Q: The target is a DUF928 domain-containing protein from Nostocaceae.

Target sequence: MLNSQQLIGLMTMGLFLIGTQPTIAQSTANTPTPTNHLKLQRIVFQAPPKDDKPKSTSSGGSRSNLQCPQDATSTTTSSNQIPIMSLVPPDSNYGLTTAEHPTFLVYLPQTSAKQLVLSLITEDNQLHSQTLIPIKGEPGIISIKSADSSPPLKVGKNYQWGLMLICGEKPSPNDPVITSWVRRVVLPQLQSQHKTTLEQTDAYSEQGIWYDAVITLAQIRNTQPNNQDIANIWTDFLKSAGLEAIATQPVRL

Starting minibinder sequence: EYEPLSDETLKQMDSDEGRKLVFMVAGIYNLYTAAPDGSEDKKKYYELLQEADEKVKKYLERKAAQ

Folding the sequences together gives this model.
Amino acid sequence: MLNSQQLIGLMTMGLFLIGTQPTIAQSTANTPTPTNHLKLQRIVFQAPPKDDKPKSTSSGGSRSNLQCPQDATSTTTSSNQIPIMSLVPPDSNYGLTTAEHPTFLVYLPQTSAKQLVLSLITEDNQLHSQTLIPIKGEPGIISIKSADSSPPLKVGKNYQWGLMLICGEKPSPNDPVITSWVRRVVLPQLQSQHKTTLEQTDAYSEQGIWYDAVITLAQIRNTQPNNQDIANIWTDFLKSAGLEAIATQPVRL
Amino acid sequence: EYEPLSDETLKQMDSDEGRKLVFMVAGIYNLYTAAPDGSEDKKKYYELLQEADEKVKKYLERKAAQ
């Protein structure tokens, strides 16, 4: 049985295999990427209607620490250290997806922690799934996903996902937890018109499908690390969604 | 053996702090049920669940005092 990490790789390889974008566009450095004048020099997220969102979507409790205690005492930690946070628009702390098993993006700061636990809980507080995820060590924007053996999200249902940072050998009641919300929807006709991943991102963004938009753009950013136009599109997209604090952090998918 | 939080308790965990505690309990509980019976890990997870239950109890006491 393939684990969730292999299937996440297949999904990213699928986006990578949309490499009908020329491999030359991923080549070295100093040749400017051809300007894409399909009007996609900026992608701005359009928040969806609020009718189906959960009544409360605030992230985190008022007293949660956002880092492991041993990390807080490090002399290398600056006062400007960005805490662990979800890449979800902070005003709503909520997003839509078309995926049965959406990928979530998280900013992970420098940490001594070695593991994360991803949990999904239904709107009425019933456990949906849990996945233990090893930390690979470098700070940045990472992707996380439930195991493919997990139940798919049901269309039209809200789920809260939470990520626990395991600070010691075993989980502890004091370990940091961040939370955000997701709802699965069906979109009638995105796939028939969209040929580039930037156009796909823009289509998701215009329809308010946050999780699909941000992962699609993150994949483009990850595969073209030296493309300044993509870097600017990525940064502006995050800023438009209220995520300016982490908009320049490295993407490490 | 650990008894999971009741449905009535879970419904009271309806604030952001409350739902965060539910995530914490759920994370430890899943590891507890997966650990082999009699293992040192299962004993440690049981103790951590009791600590987490104390946090839930204090949360409910604060909520009731409002």

All structures and effects on binding here come from computed predictions rather than measurements.

Round 1 changes Y to R at position 45, in the binder's third helix, where the tyrosine rests against target K170 and P171. What happens?

A: Computed binding goes down sharply, and the variant cannot be placed reliably on the target. Arginine probably gives up a useful ring contact while bringing a positive charge close to the target's lysine. The starting design remains the running best.

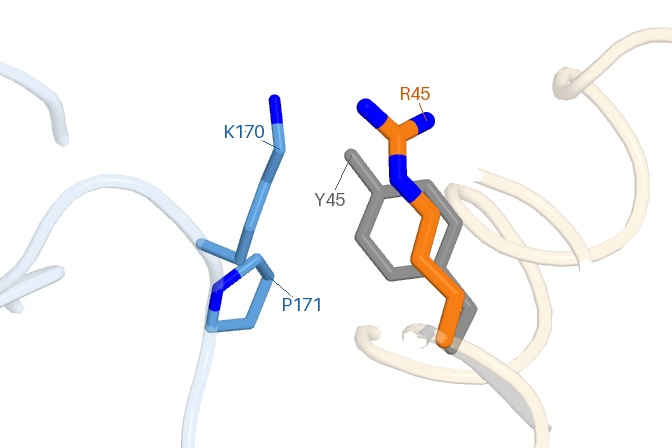
Y to R at position 45, overlaid on the earlier pose beside target K170 and P171, with the old side chain gray, the new one orange and target residues blue. Dashes in these pictures mark polar contacts in a single prediction; the text follows the consensus of the predictions, so the two can differ.

Q: Round 2 changes F to Y at position 23, in the second helix. The phenylalanine lies against target strand residues S119, I121, Q160, W161, G162 and T179. How does tyrosine compare?

A: It is predicted to bind far worse, with no dependable bound arrangement. Tyrosine adds only a hydroxyl, so the site may lack room or a polar partner at the ring's tip.

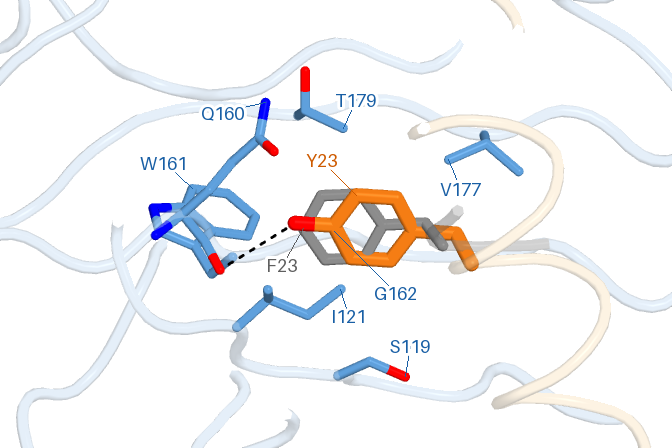
F to Y at position 23, among target S119, I121, Q160, W161 and G162.

Q: Round 3 changes N to L at position 30, further along that helix, where asparagine touches target Q130. What is the effect?

A: It is predicted to strengthen binding greatly, and this becomes the running best. Leucine keeps the contact with target Q130 and reaches V117, while binder F23 picks up target V177. A nonpolar side chain likely suits the valine's surface better than an amide does.

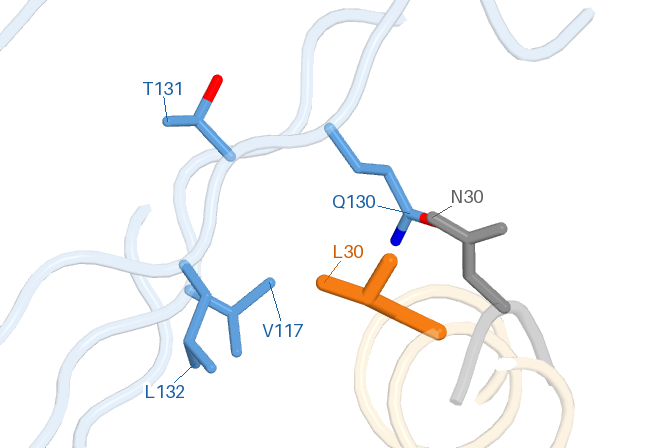
N to L at position 30, near target V117, Q130, T131 and L132.

Q: Round 4 changes F to N at position 23, replacing the ring that covers the target's strands around I121 and G162. How does it fare?

A: The change is predicted to be very harmful, and the binder's placement becomes uncertain. A small amide presumably cannot cover the surface that the ring does.

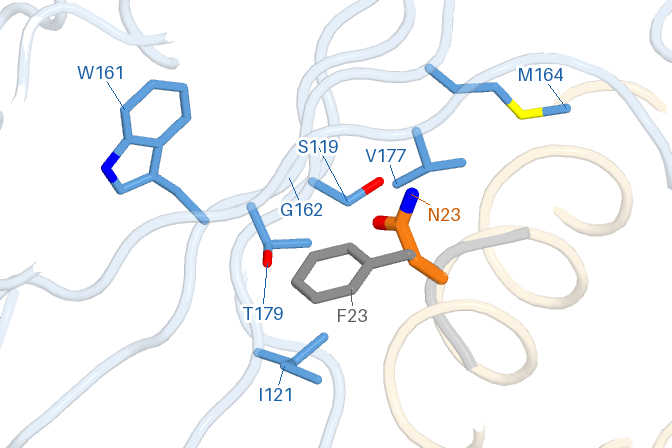
F to N at position 23, overlaid on the earlier pose among target I121, W161, G162 and V177.

Q: Round 5 changes K to W at position 20, in the second helix. The lysine only grazes target S62, V177 and T179. What follows?

A: Computed binding falls a long way. Tryptophan lies against target R63 and V177, and binder V22 and L30 gain contacts, but binder K55 loses its hydrogen bond to target N174. The bulky ring may disturb how the rest of the binder sits.

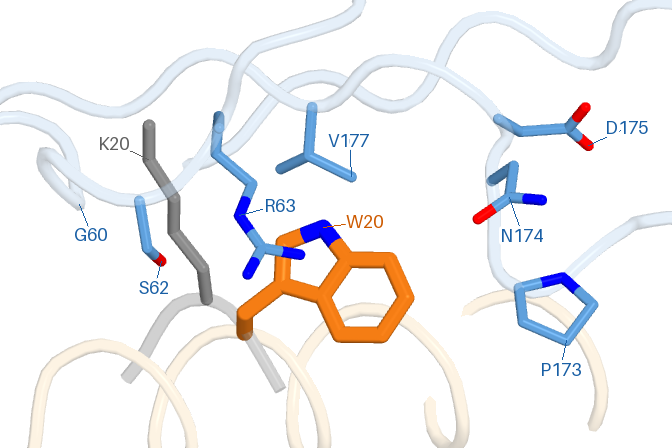
K to W at position 20, near target S62, R63, N174 and V177.

Q: Round 6 makes two changes in the second helix, D to H at position 16 and R to I at position 19. The aspartate skims target S56, T57 and S59. The arginine touches target I121 and W181 and hydrogen bonds to N125, Q160 and the backbone of T122 and E123. What do they do together?

A: They are predicted to weaken binding greatly. Histidine touches target G60 and hydrogen bonds to the backbone of S59, but isoleucine hardly reaches the target. Losing arginine's long reach and hydrogen bonds is a plausible cause, though the two changes cannot be separated.

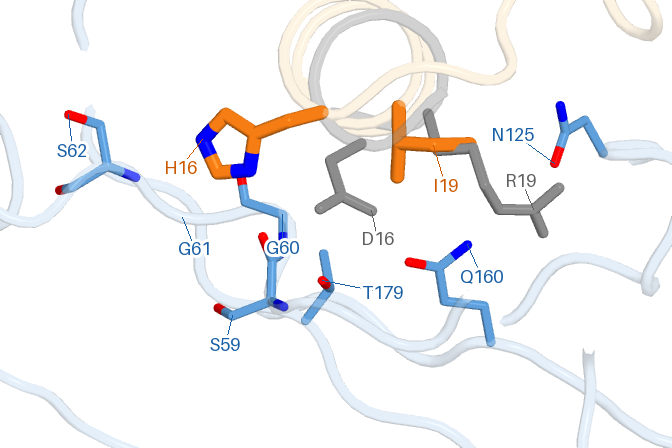
D to H at position 16 and R to I at position 19, near target S59, G60, N125 and Q160.

Q: Round 7 changes A to L at position 26 and A to G at position 52. The first alanine, in the second helix, makes a backbone hydrogen bond to target Q130. The other, in the third, brushes target P173. What is the result?

A: The pair is predicted to bind far better, and both changes join L30 in the running best. Leucine keeps the backbone bond and reaches target L127, while glycine stays at the fringe. Binder L48 gains target P171, although binder R19 loses some contacts. The new nonpolar contact between leucines could explain the gain, but neither change is tested alone.

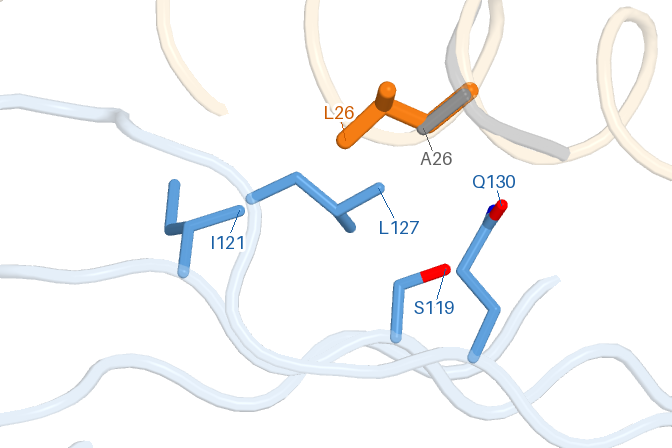
A to L at position 26, near target S119, I121, L127 and Q130.

Q: Round 8 changes F to L at position 23, on the target's strands, and L to T at position 26, beside target L127 and Q130. How does that compare?

A: Computed binding goes down. Leucine 23 touches target S119, I121 and G162 but misses the rest of the ring's footprint. Threonine still meets target L127, without the bond to Q130, and binder L30, L31 and Y45 lose contacts too. Thinner nonpolar coverage from either change may be responsible.

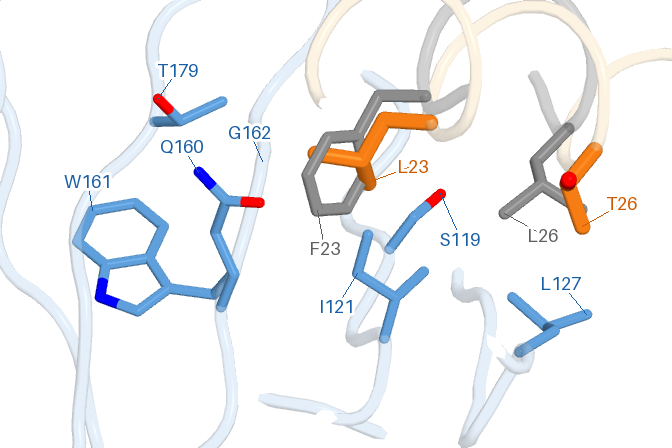
F to L at position 23 and L to T at position 26, near target S119, I121, L127 and G162.

Q: Round 9 changes F to W at position 23, where the ring spans the target from S119 and I121 to V177 and T179. What does tryptophan do?

A: It is predicted to be very harmful, leaving no trustworthy picture of the complex. As with tyrosine, the larger aromatic side chain may not fit.

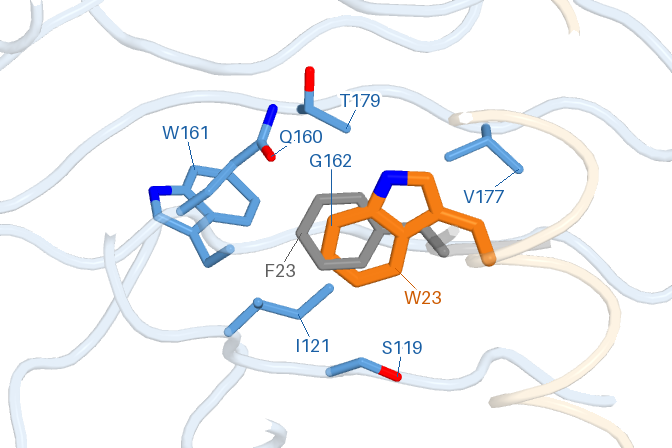
F to W at position 23, among target S119, I121, G162, V177 and T179.

Q: Round 10 changes L to D at position 26, where leucine touches target L127 and bonds through its backbone to Q130. What happens?

A: The variant is predicted to bind worse. Aspartate retains both contacts, while binder L48 loses target P171. The likely cost is holding a charged group against the target's nonpolar leucine.

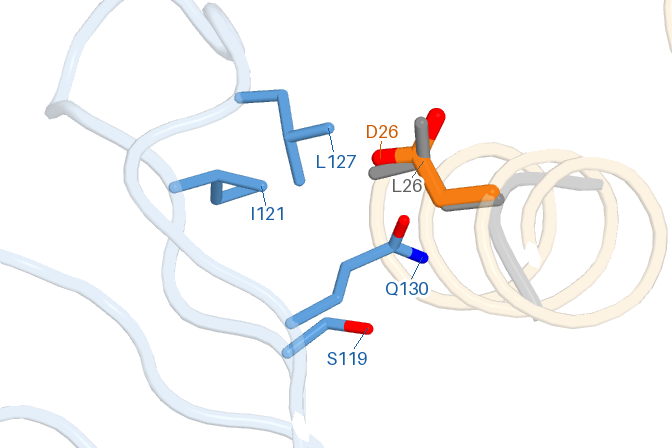
L to D at position 26, near target I121, L127 and Q130.

Q: Round 11 changes K to W at position 20 on the current running best, whose lysine lightly touches target S64, V177 and T179. How does it fare here?

A: Computed binding again drops steeply. Tryptophan meets target G60, R63 and V177, but binder I28 loses target P173 and binder K55 loses its bond to target N174. That bond goes both times, suggesting that bulk here unsettles contacts along this target loop.

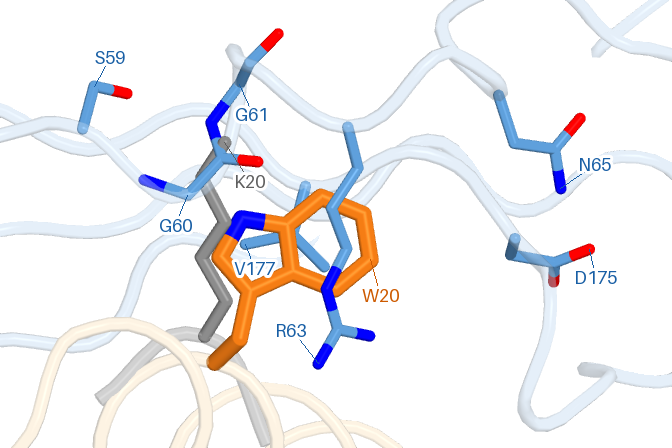
K to W at position 20, near target G60, R63 and V177.

Q: Round 12 changes F to A at position 23, whose ring rests on target I121, Q160, W161 and their neighbours. What is the outcome?

A: It is predicted to weaken binding severely. Alanine scarcely reaches target S119, I121, G162 and V177. Binder L10, V22 and L26 gain contacts, but these apparently cannot replace the ring.

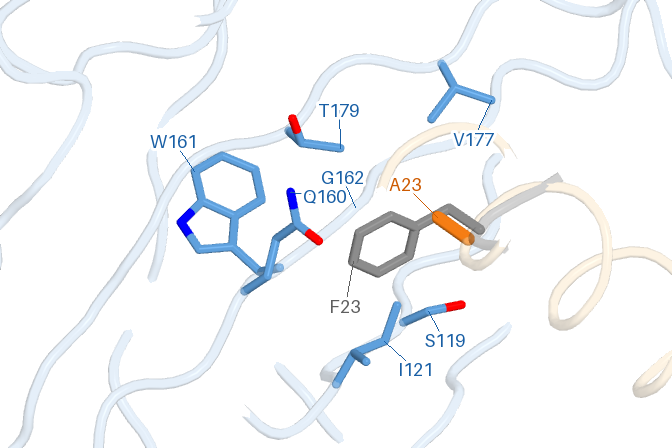
F to A at position 23, among target S119, I121, G162 and V177.

Q: Round 13 changes L to F at position 10, in the first helix, where the backbone hydrogen bonds to target N125. What is the effect?

A: It is predicted to be harmless but no better, so the running best stands. Phenylalanine only brushes target N125, and binder M13, R19 and F23 shed some contacts. This suggests that those particular interactions matter little.

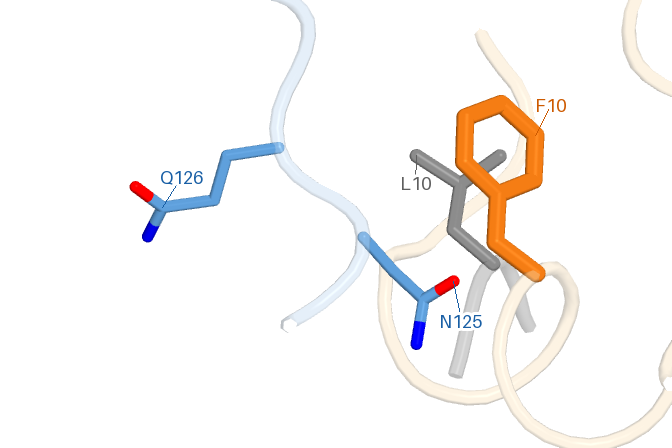
L to F at position 10, beside target N125 and Q126.

Q: Round 14 changes K to E at position 44, in the third helix, where the lysine lies against target K170. What follows?

A: Computed binding goes up, making this the running best. Glutamate keeps the contact and forms a salt bridge with target K170. Replacing like charges with opposite ones probably explains the gain, which comes even though binder L10 and M13 lose backbone bonds to target N125.

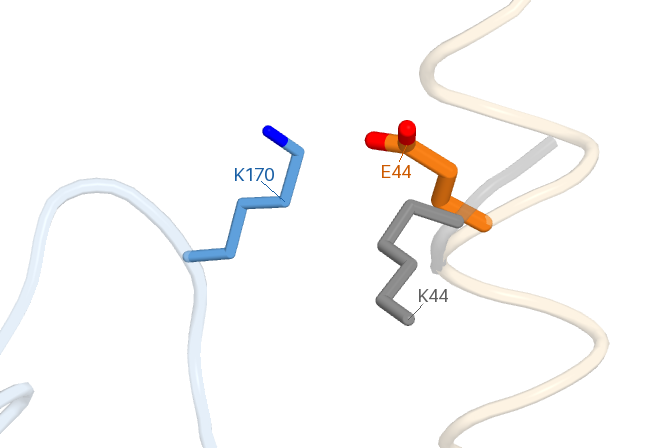
K to E at position 44, beside target K170.

Q: Round 15 changes K to M at position 20 and L to F at position 31, both in the second helix. The lysine now touches target V177, and the leucine touches target L132 and P171. How does the pair do?

A: Computed binding is about level, and neither change is kept. Methionine still touches target V177. Phenylalanine adds target V117 and I166, while binder L48 loses target P171. A slim, flexible chain seems acceptable at 20, though the two effects could be offsetting each other.

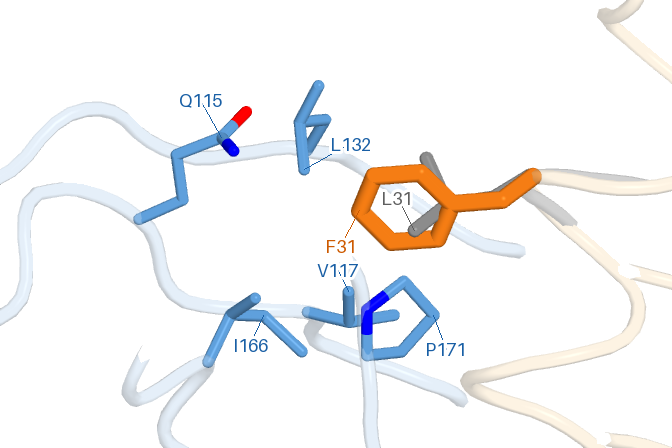
L to F at position 31, among target V117, L132, I166 and P171.

Q: Round 16 changes F to Q at position 23, where the ring contacts target S119, I121, Q160, W161, G162 and T179. What does glutamine do?

A: It is predicted to bind much worse. Glutamine keeps only target G162, and the binder shifts on the target. A flexible polar chain seems a poor substitute for a flat ring.

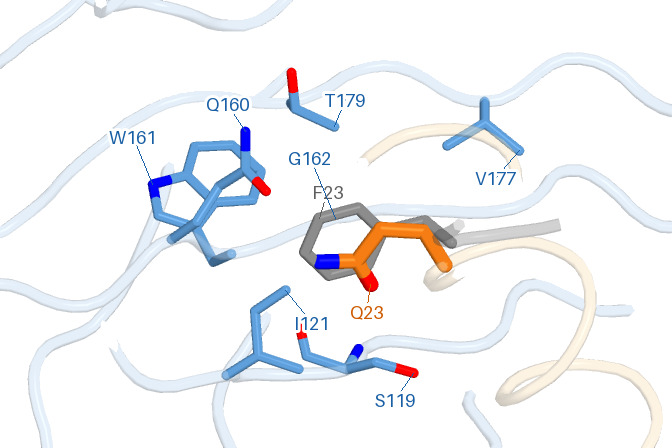
F to Q at position 23, among target S119, I121, Q160 and G162.

Q: Round 17 changes F to H at position 23, on that same patch, and L to K at position 48, in the third helix against target P171. What is the result?

A: Together they are predicted to be harmless, with no gain, so the running best is unchanged. Histidine preserves phenylalanine's contacts and hydrogen bonds to target Q160, while binder R19 loses its own bond there. Lysine touches target P173, and binder D7, L10 and M13 gain hydrogen bonds. A compact, flat ring may be what fits at 23, although histidine is not tested alone.

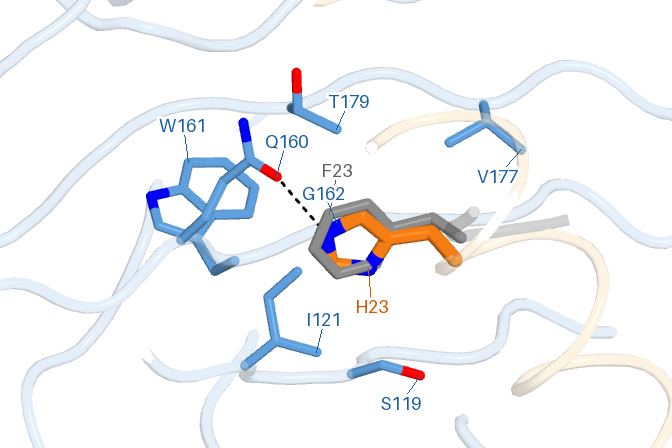
F to H at position 23, among target S119, I121, Q160, W161, G162 and T179.

Q: Which design is best overall?

A: The one from round 14, which is predicted to bind far better than the start. It carries A to L at position 26, N to L at position 30, K to E at position 44 and A to G at position 52.

Its sequence: EYEPLSDETLKQMDSDEGRKLVFMVLGIYLLYTAAPDGSEDKKEYYELLQEGDEKVKKYLERKAAQ

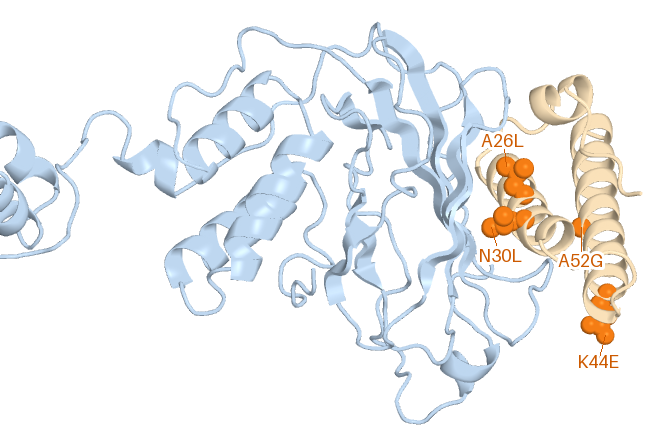
The whole final complex, with the target pale blue, the binder pale orange and side chains that differ from the start as orange spheres.

Q: What does this target want from a binder?

A: The predictions favor a compact aromatic ring at binder position 23, lying on the target's strands around I121 and G162. Phenylalanine serves, and histidine may too. Along the same helix, they favor leucine at 30 against target V117 and leucine at 26 against target L127. Arginine at 19, hydrogen bonding to target N125 and Q160, looks worth keeping together with aspartate at 16.

On the third helix, they favor tyrosine at 45 against target K170 and P171, and a negative charge at 44 to pair with that lysine. The contribution of glycine at 52 is unresolved.

They disfavor larger rings, amides or alanine at 23, aspartate at 26, tryptophan at 20, and positive charge at 44 or 45, next to target K170.